Side-chain requirements of a minibinder against MraZ

A methionine stood at one edge of the binding site on the transcriptional regulator MraZ from Roseobacteraceae, with the fourth helix of an 88-residue minibinder resting against it. Aromatic residues lay nearby, and the target's C-terminal helices met the binder's first and third helices. All structures and binding outcomes described here were computed rather than measured.

The target sequence was: MARVFRGQGRHKVDVKGRVSIPAPFRRVIEACDPDWTEGLQPNLVVHYGTASRMGYPYIECYTIAAADKFDEDIIEKDPGDPEREFLEDYFNAQSTPATVDDNGRLLLSKDIRDLIGLEGEALFVASGETFKIWKPETYESEMAPQMQSVRDRLGGANPKTLLKRRRS

The starting binder, and first parent sequence, was: MKKKKEDKTIKEQYDVVFDKVIKLVEKKNKDKTEEDFKELAKEIKKEVNLNKVSKESVANFVFLLLQLIYGSEATKYEKGIEVLKKYL

A model of the two together, with the target as the first chain:
């Protein structure tokens, strides 16, 4: 149950690039870090390949457990497979280990902040076993019309009907 | 009378993308190939005004829809999304 993130939150980014994460997110990070125990700083993976390789306006943070699952999927592909080589660059090379400090903050390097134009505020958005970090203004300008399209195309149907479509 | 792509609102551009992605997902082949994503790019390019919605935003929306449909297994299509963006 603590394996998934829920909710969203907007938090200020200080001049050094530190930003408080939503408190519920920290509990998920702790629960999904096999080396974490009370008194230690929990670990996570900051994946910036979404921005640096795909040009998406967000970065995606993985719990240790979630990152391990993705790594397992990558290594099951044959060595030398171009798809595997792409994913190794995309996910393994375009990521960095990070911790949540004693004050509940994540440090985002200037290079990472520049990839998504992050300045004074960051928007944290739960995405199942990961969460995304957006520039808030970009989220509003892109997600609002995208989500309106989804709502309209569903015509009031339960969004879970999208899950059923993959079986056809 | 079909609305010209230059006259569609931003939301309506995403409506077209949504419809094309659903058509892709509903094909009977189980695994979507890189050629499927190349063909999706061609169809999107015909009907979507890429000056109003960038190819990066379109690619992100396609991935969002795949995540909504496939959940965590959508990651297997990351390379396909890269191909999609390349051909947009």

The first mutant changed K to I at position 85, where the binder's lysine lay against that methionine, target M54, and hydrogen-bonded to its backbone. With this mutation in place, predicted binding rose. The isoleucine kept the packing without the hydrogen bond, suggesting that nonpolar contact mattered more here. I85 was carried forward.

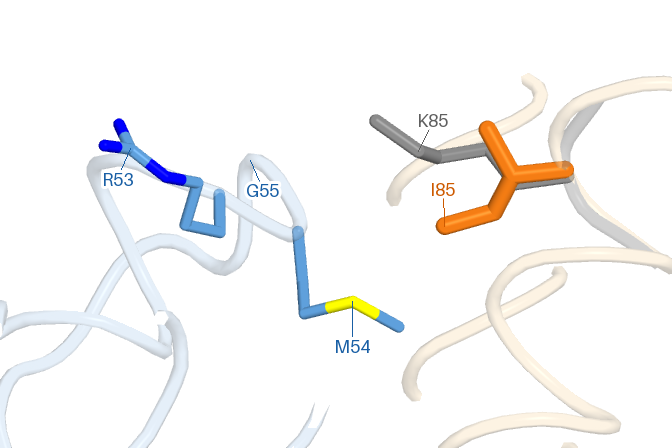
K to I at position 85, with the old side chain in gray, the new one in orange and target R53, M54 and G55 in blue. Only one of the repeated predictions is pictured each time, with dashes for its possible hydrogen bonds; some don't hold up in repeat predictions, and the text doesn't count them.

Y to A at position 70 replaced a third-helix tyrosine that leaned on target R166. The mutant showed a large loss of predicted affinity. No reliable bound arrangement emerged, so the ring may have supported the interface or the binder's own fold in a way a methyl group could not.

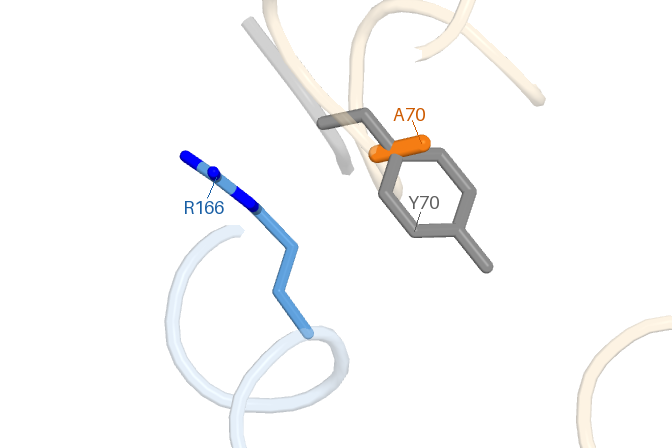
Y to A at position 70, beside target R166.

T to Y at position 75 altered a fourth-helix threonine with no stable target contact. Next to the parent sequence, this mutant was predicted to bind far better. The tyrosine reached target F70, D73 and L87 and hydrogen-bonded to D73, while binder N60, F63 and E78 gained contacts with the target loop at Y56 and P57. A ring tipped with a hydroxyl probably suited this nonpolar patch bordered by a carboxylate. Y75 joined the parent sequence.

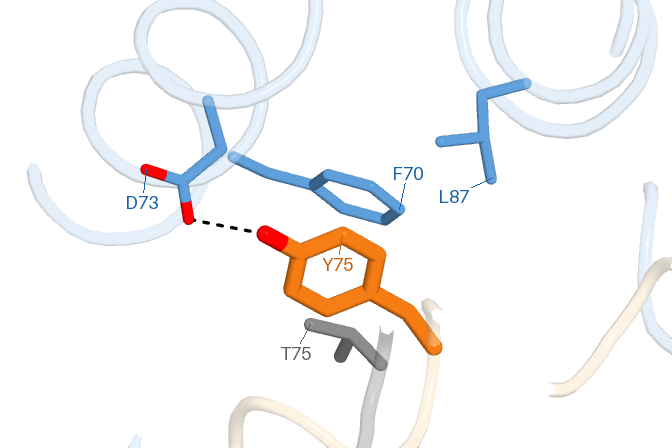
T to Y at position 75, with target F70, D73 and L87.

F to L at position 18 was paired with K to R at position 79. The phenylalanine had touched target V150 and R153, and the lysine target P82 and F86. When both mutations were introduced, the computed verdict was severe impairment. The leucine no longer reached V150, while the arginine stayed against F86 and hydrogen-bonded to the backbone of P82. Reduced nonpolar packing was a plausible cause, although the two effects could not be separated.

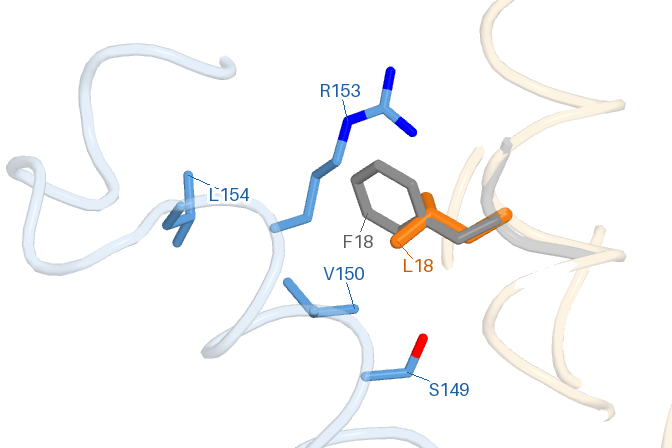
F to L at position 18, with target S149, V150, R153 and L154.

L to Y at position 64 enlarged a third-helix residue that only grazed target M143, Q146 and M147. With the tyrosine in place, modelled binding fell. It made only marginal contact with target M147 and V150, and the salt bridge from binder E82 to target R53 disappeared. The extra bulk apparently bought no useful packing.

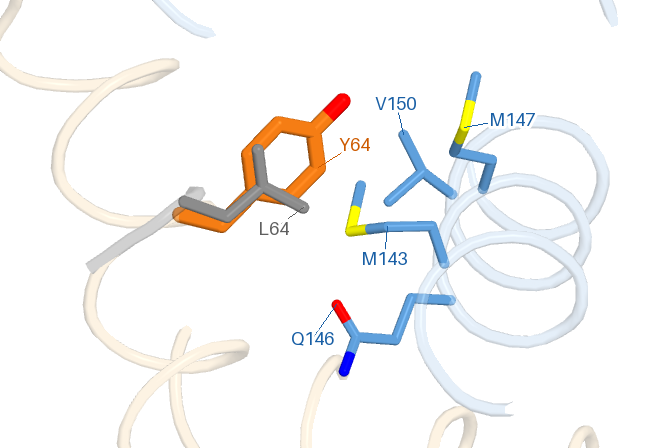
L to Y at position 64, with target M143, Q146, M147 and V150.

K to L at position 28 replaced a lysine at the end of the first helix that brushed target S168. The result was a loss of predicted affinity. The leucine found no lasting partner, and binder E82 again lost its salt bridge, but the local contacts did not explain the outcome.

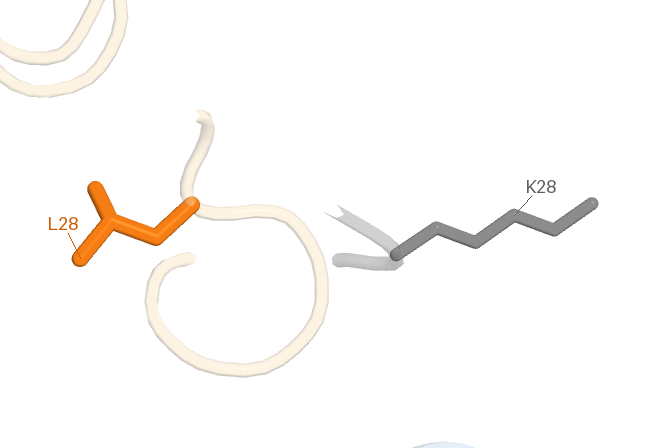
K to L at position 28, with the old binder overlaid on the new pose and no target residue near enough to draw.

E to F at position 82 removed the glutamate that paired with target R53 and rested on target M54 and F86. Compared with the parent sequence, the mutant was expected to bind far worse. The phenylalanine preserved the packing but could not form the salt bridge, and binder N60, F63 and Y75 lost contacts too. The charge therefore seemed important, even among nonpolar neighbours.

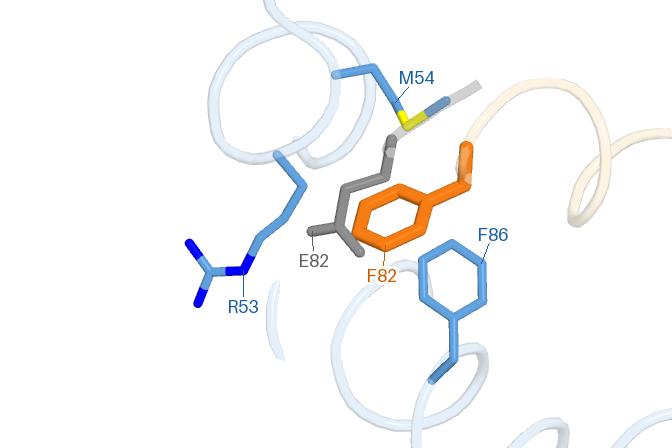
E to F at position 82, with target R53, M54 and F86.

K to I at position 27 came with N to G at position 29. The lysine, in the first helix, scarcely reached target S168, and the asparagine, in the following loop, had no regular target contact. With both introduced, the predicted verdict was improvement. Neither new residue engaged the target. Elsewhere, binder L68 gained packing with target V150 and binder I69 with target L163, while binder E26 lost its salt bridge to target R165 and binder Y70 left target R166. The benefit may have come indirectly, through the binder's conformation, and could not be assigned to either mutation. Both were retained.

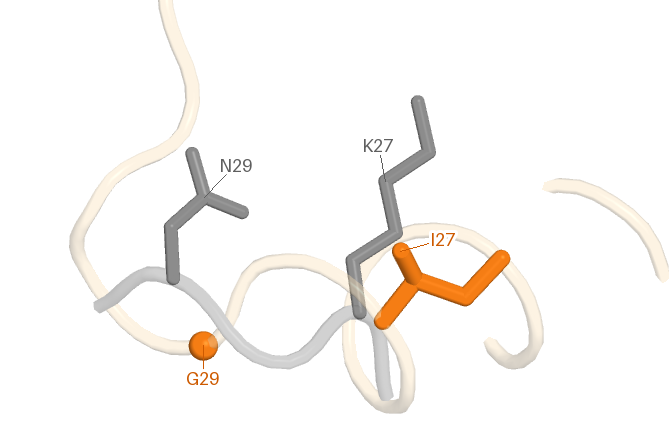
K to I at position 27 and N to G at position 29, with the old binder overlaid on the new pose and no target residue near enough to draw.

F to Y at position 61 was combined with E to F at position 78. Binder F61 had lain against target Q146 and V150, and binder E78 among target M54, Y56, F86 and Y90, hydrogen-bonding to the tyrosines. With these mutations in place, predicted binding fell sharply. Y61 added a hydrogen bond to target S149, whereas F78 sat against target F70, F86, L87 and Y90 without the glutamate's hydrogen bonds. Their loss may have been costly, but binder Y14 also lost its bond to target Q146, and either mutation could have been responsible.

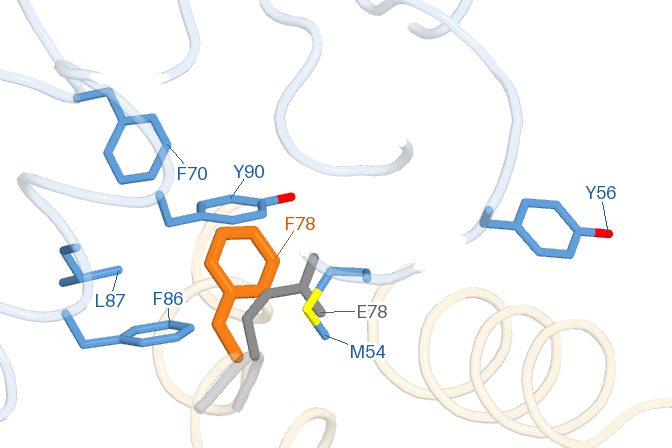
E to F at position 78, with target M54, Y56, F70, F86, L87 and Y90.

E to G at position 56 and L to P at position 68 both altered the third helix, where the glutamate met target G55 and the leucine target V150 and P159. This mutant gave a large loss of computed affinity. Both new residues made only glancing contacts. Proline lacks the amide hydrogen that a helix uses and glycine favors flexibility, so the helix may have been weakened.

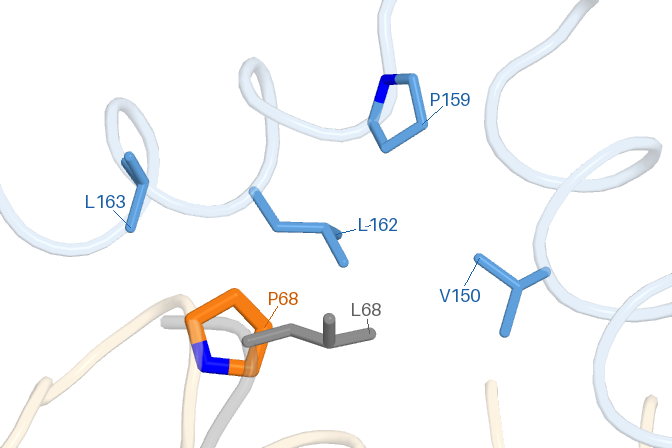
L to P at position 68, with target V150, P159, L162 and L163.

K to I at position 79 replaced the lysine lying along target P82 and F86. Relative to the parent sequence, the mutant was predicted to bind much worse. The isoleucine touched target E83, F86 and L87 instead, and binder K11, N60 and E78 lost packing contacts. A short, branched side chain perhaps shifted the way the binder sat.

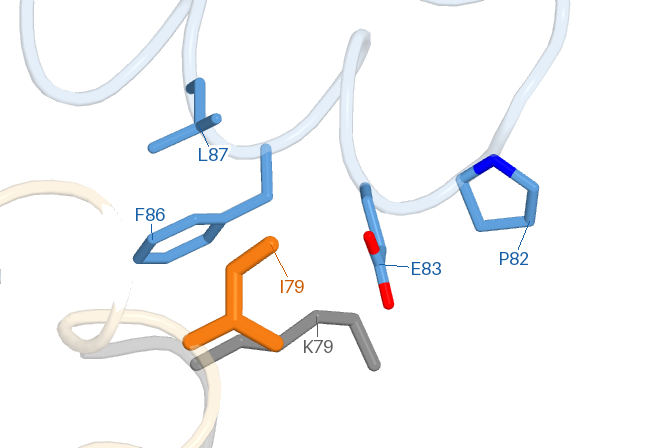
K to I at position 79, with target P82, E83, F86 and L87.

Y to T at position 75 restored the starting residue in place of the tyrosine that contacted target F70, D73 and L87. On its introduction, the modelled verdict was strong impairment. The threonine reached only F70, and the hydrogen bond to D73 vanished. This agreed with the forward mutation and suggested that the tyrosine's reach still mattered in the newer parent sequence.

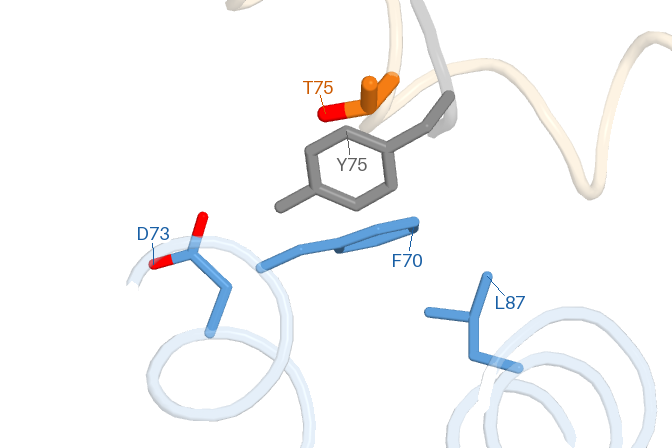
Y to T at position 75, with target F70, D73 and L87.

Y to L at position 14 accompanied F to N at position 61. The tyrosine had covered target P145 and Q146, hydrogen-bonding to the latter, and the phenylalanine target Q146 and V150. With both mutations in place, predicted binding dropped steeply. The binder could not be placed with confidence, possibly because the aromatic packing around Q146 had been stripped away.

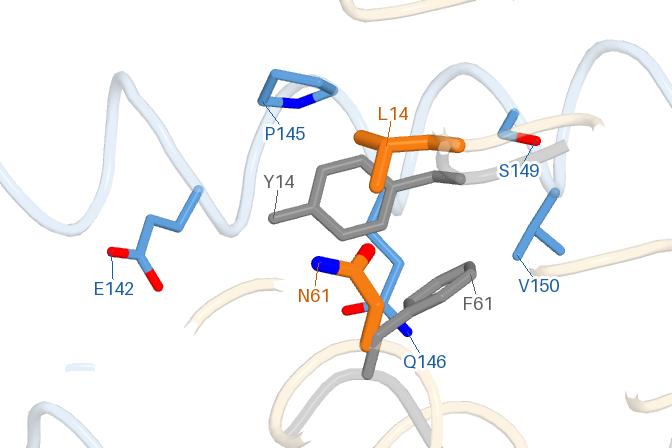
Y to L at position 14 and F to N at position 61, with target E142, P145, Q146, S149 and V150.

E to W at position 26 replaced a first-helix glutamate that now only skimmed target R166. The outcome was a large loss of predicted affinity. The tryptophan lay against target R165, R166 and R167, but binder N60, L68 and Y75 lost packing with target P57, P159 and L87, respectively. Contact with the target's charged end seemed to come at the expense of the main interface.

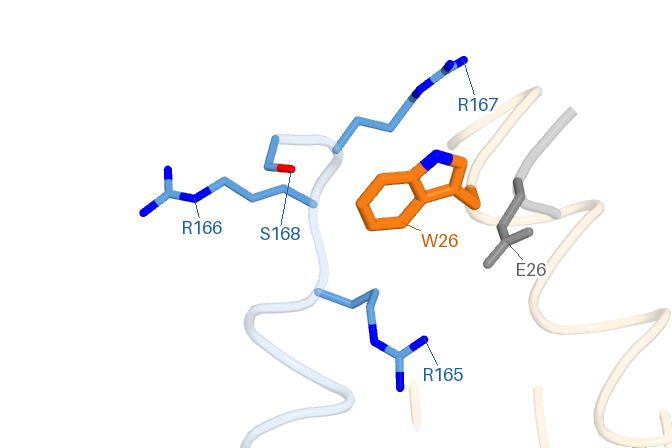
E to W at position 26, with target R165, R166, R167 and S168.

E to A at position 56 shortened the residue resting on target G55. Beside the parent sequence, this mutant was predicted to bind about equally well, and it was not adopted. The alanine only brushed target G55 and Y56, so the glutamate appeared dispensable. That cast suspicion on the proline in the earlier pair, although alanine could not test the backbone effect of glycine.

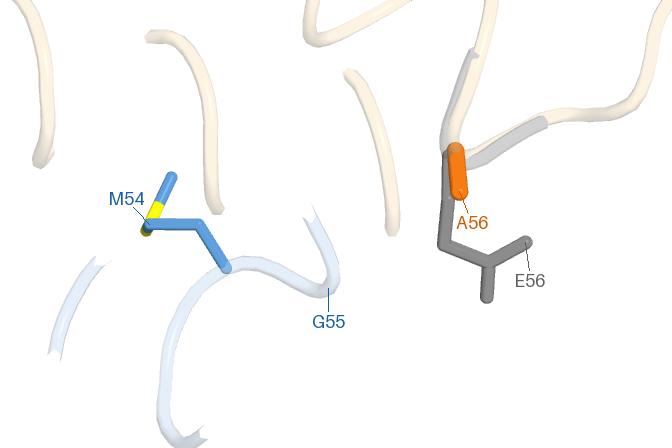
E to A at position 56, with target M54 and G55.

Y to L at position 14, made alone, replaced the ring against target P145 and Q146. Once it was introduced, the computed verdict was impairment. The leucine kept the packing but lost the hydrogen bond to Q146, a likely source of the penalty. The drop was smaller than in the double mutant, implying that the asparagine at position 61 had added to that loss.

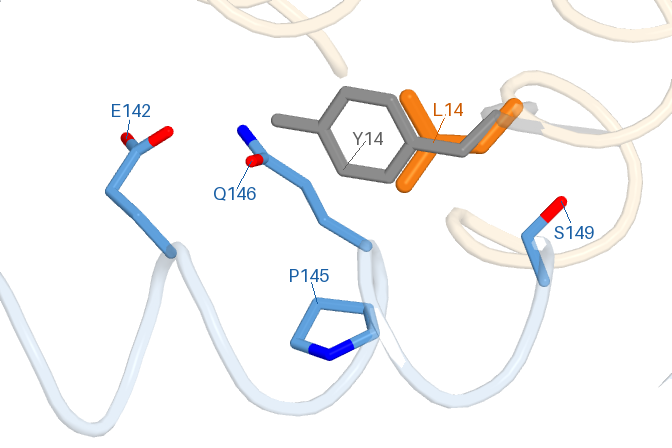
Y to L at position 14, with target E142, P145, Q146 and S149.

F to I at position 18 exchanged the ring lying on target V150, R153 and L154 for a branched aliphatic group. With the isoleucine in place, predicted binding fell greatly, and no dependable complex was obtained. Together with the earlier leucine-containing mutant, this suggested that the site needed the size or flat shape of the ring as well as its hydrophobicity.

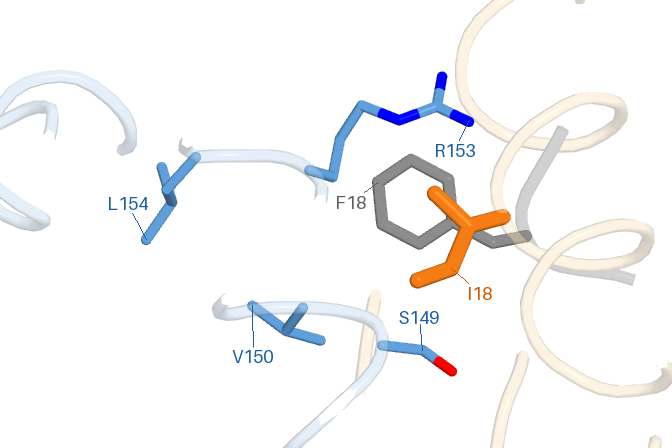
F to I at position 18, with target S149, V150, R153 and L154.

The best design overall carried I27, G29, Y75 and I85 and was predicted to bind far better than the start, with a confidently modelled interface. Its sequence was: MKKKKEDKTIKEQYDVVFDKVIKLVEIKGKDKTEEDFKELAKEIKKEVNLNKVSKESVANFVFLLLQLIYGSEAYKYEKGIEVLIKYL

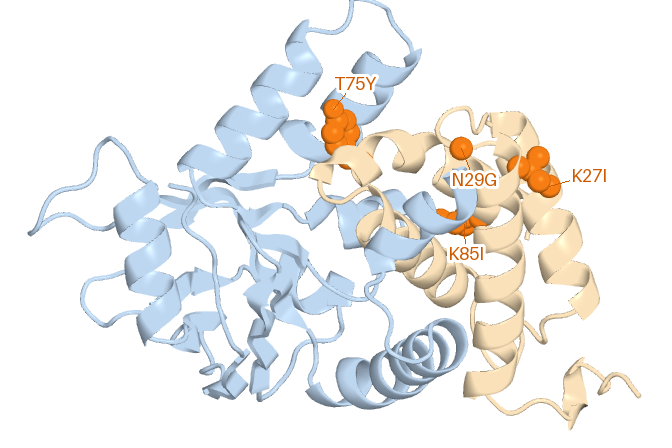
The whole final complex, with the target in pale blue, the binder in pale orange and side chains differing from the start as orange spheres.

The predictions favored aromatic residues against the target helix spanning P145 to L154: binder Y14 with its hydrogen bond to target Q146, binder F18 and, on less direct evidence, binder F61. On the binder's fourth helix they favored a tyrosine at position 75 reaching target F70, D73 and L87, a glutamate at 82 pairing with target R53, a lysine at 79 and a nonpolar isoleucine at 85 against target M54. Binder Y70 was also worth keeping, as were probably L68 and the hydrogen-bonding E78, although these two were changed only in double mutants. Position 56 tolerated alanine, and I27 with G29 helped as a pair from outside the interface.

The predictions disfavored shrinking the aromatic residues, placing proline and glycine together in the third helix, adding bulk at positions 26 or 64, and putting leucine at 28. Replacing a charged side chain with a nonpolar one helped at position 85 but hurt at 79 and 82, so the modelled site rewarded a match to each local patch more than a generally greasier surface.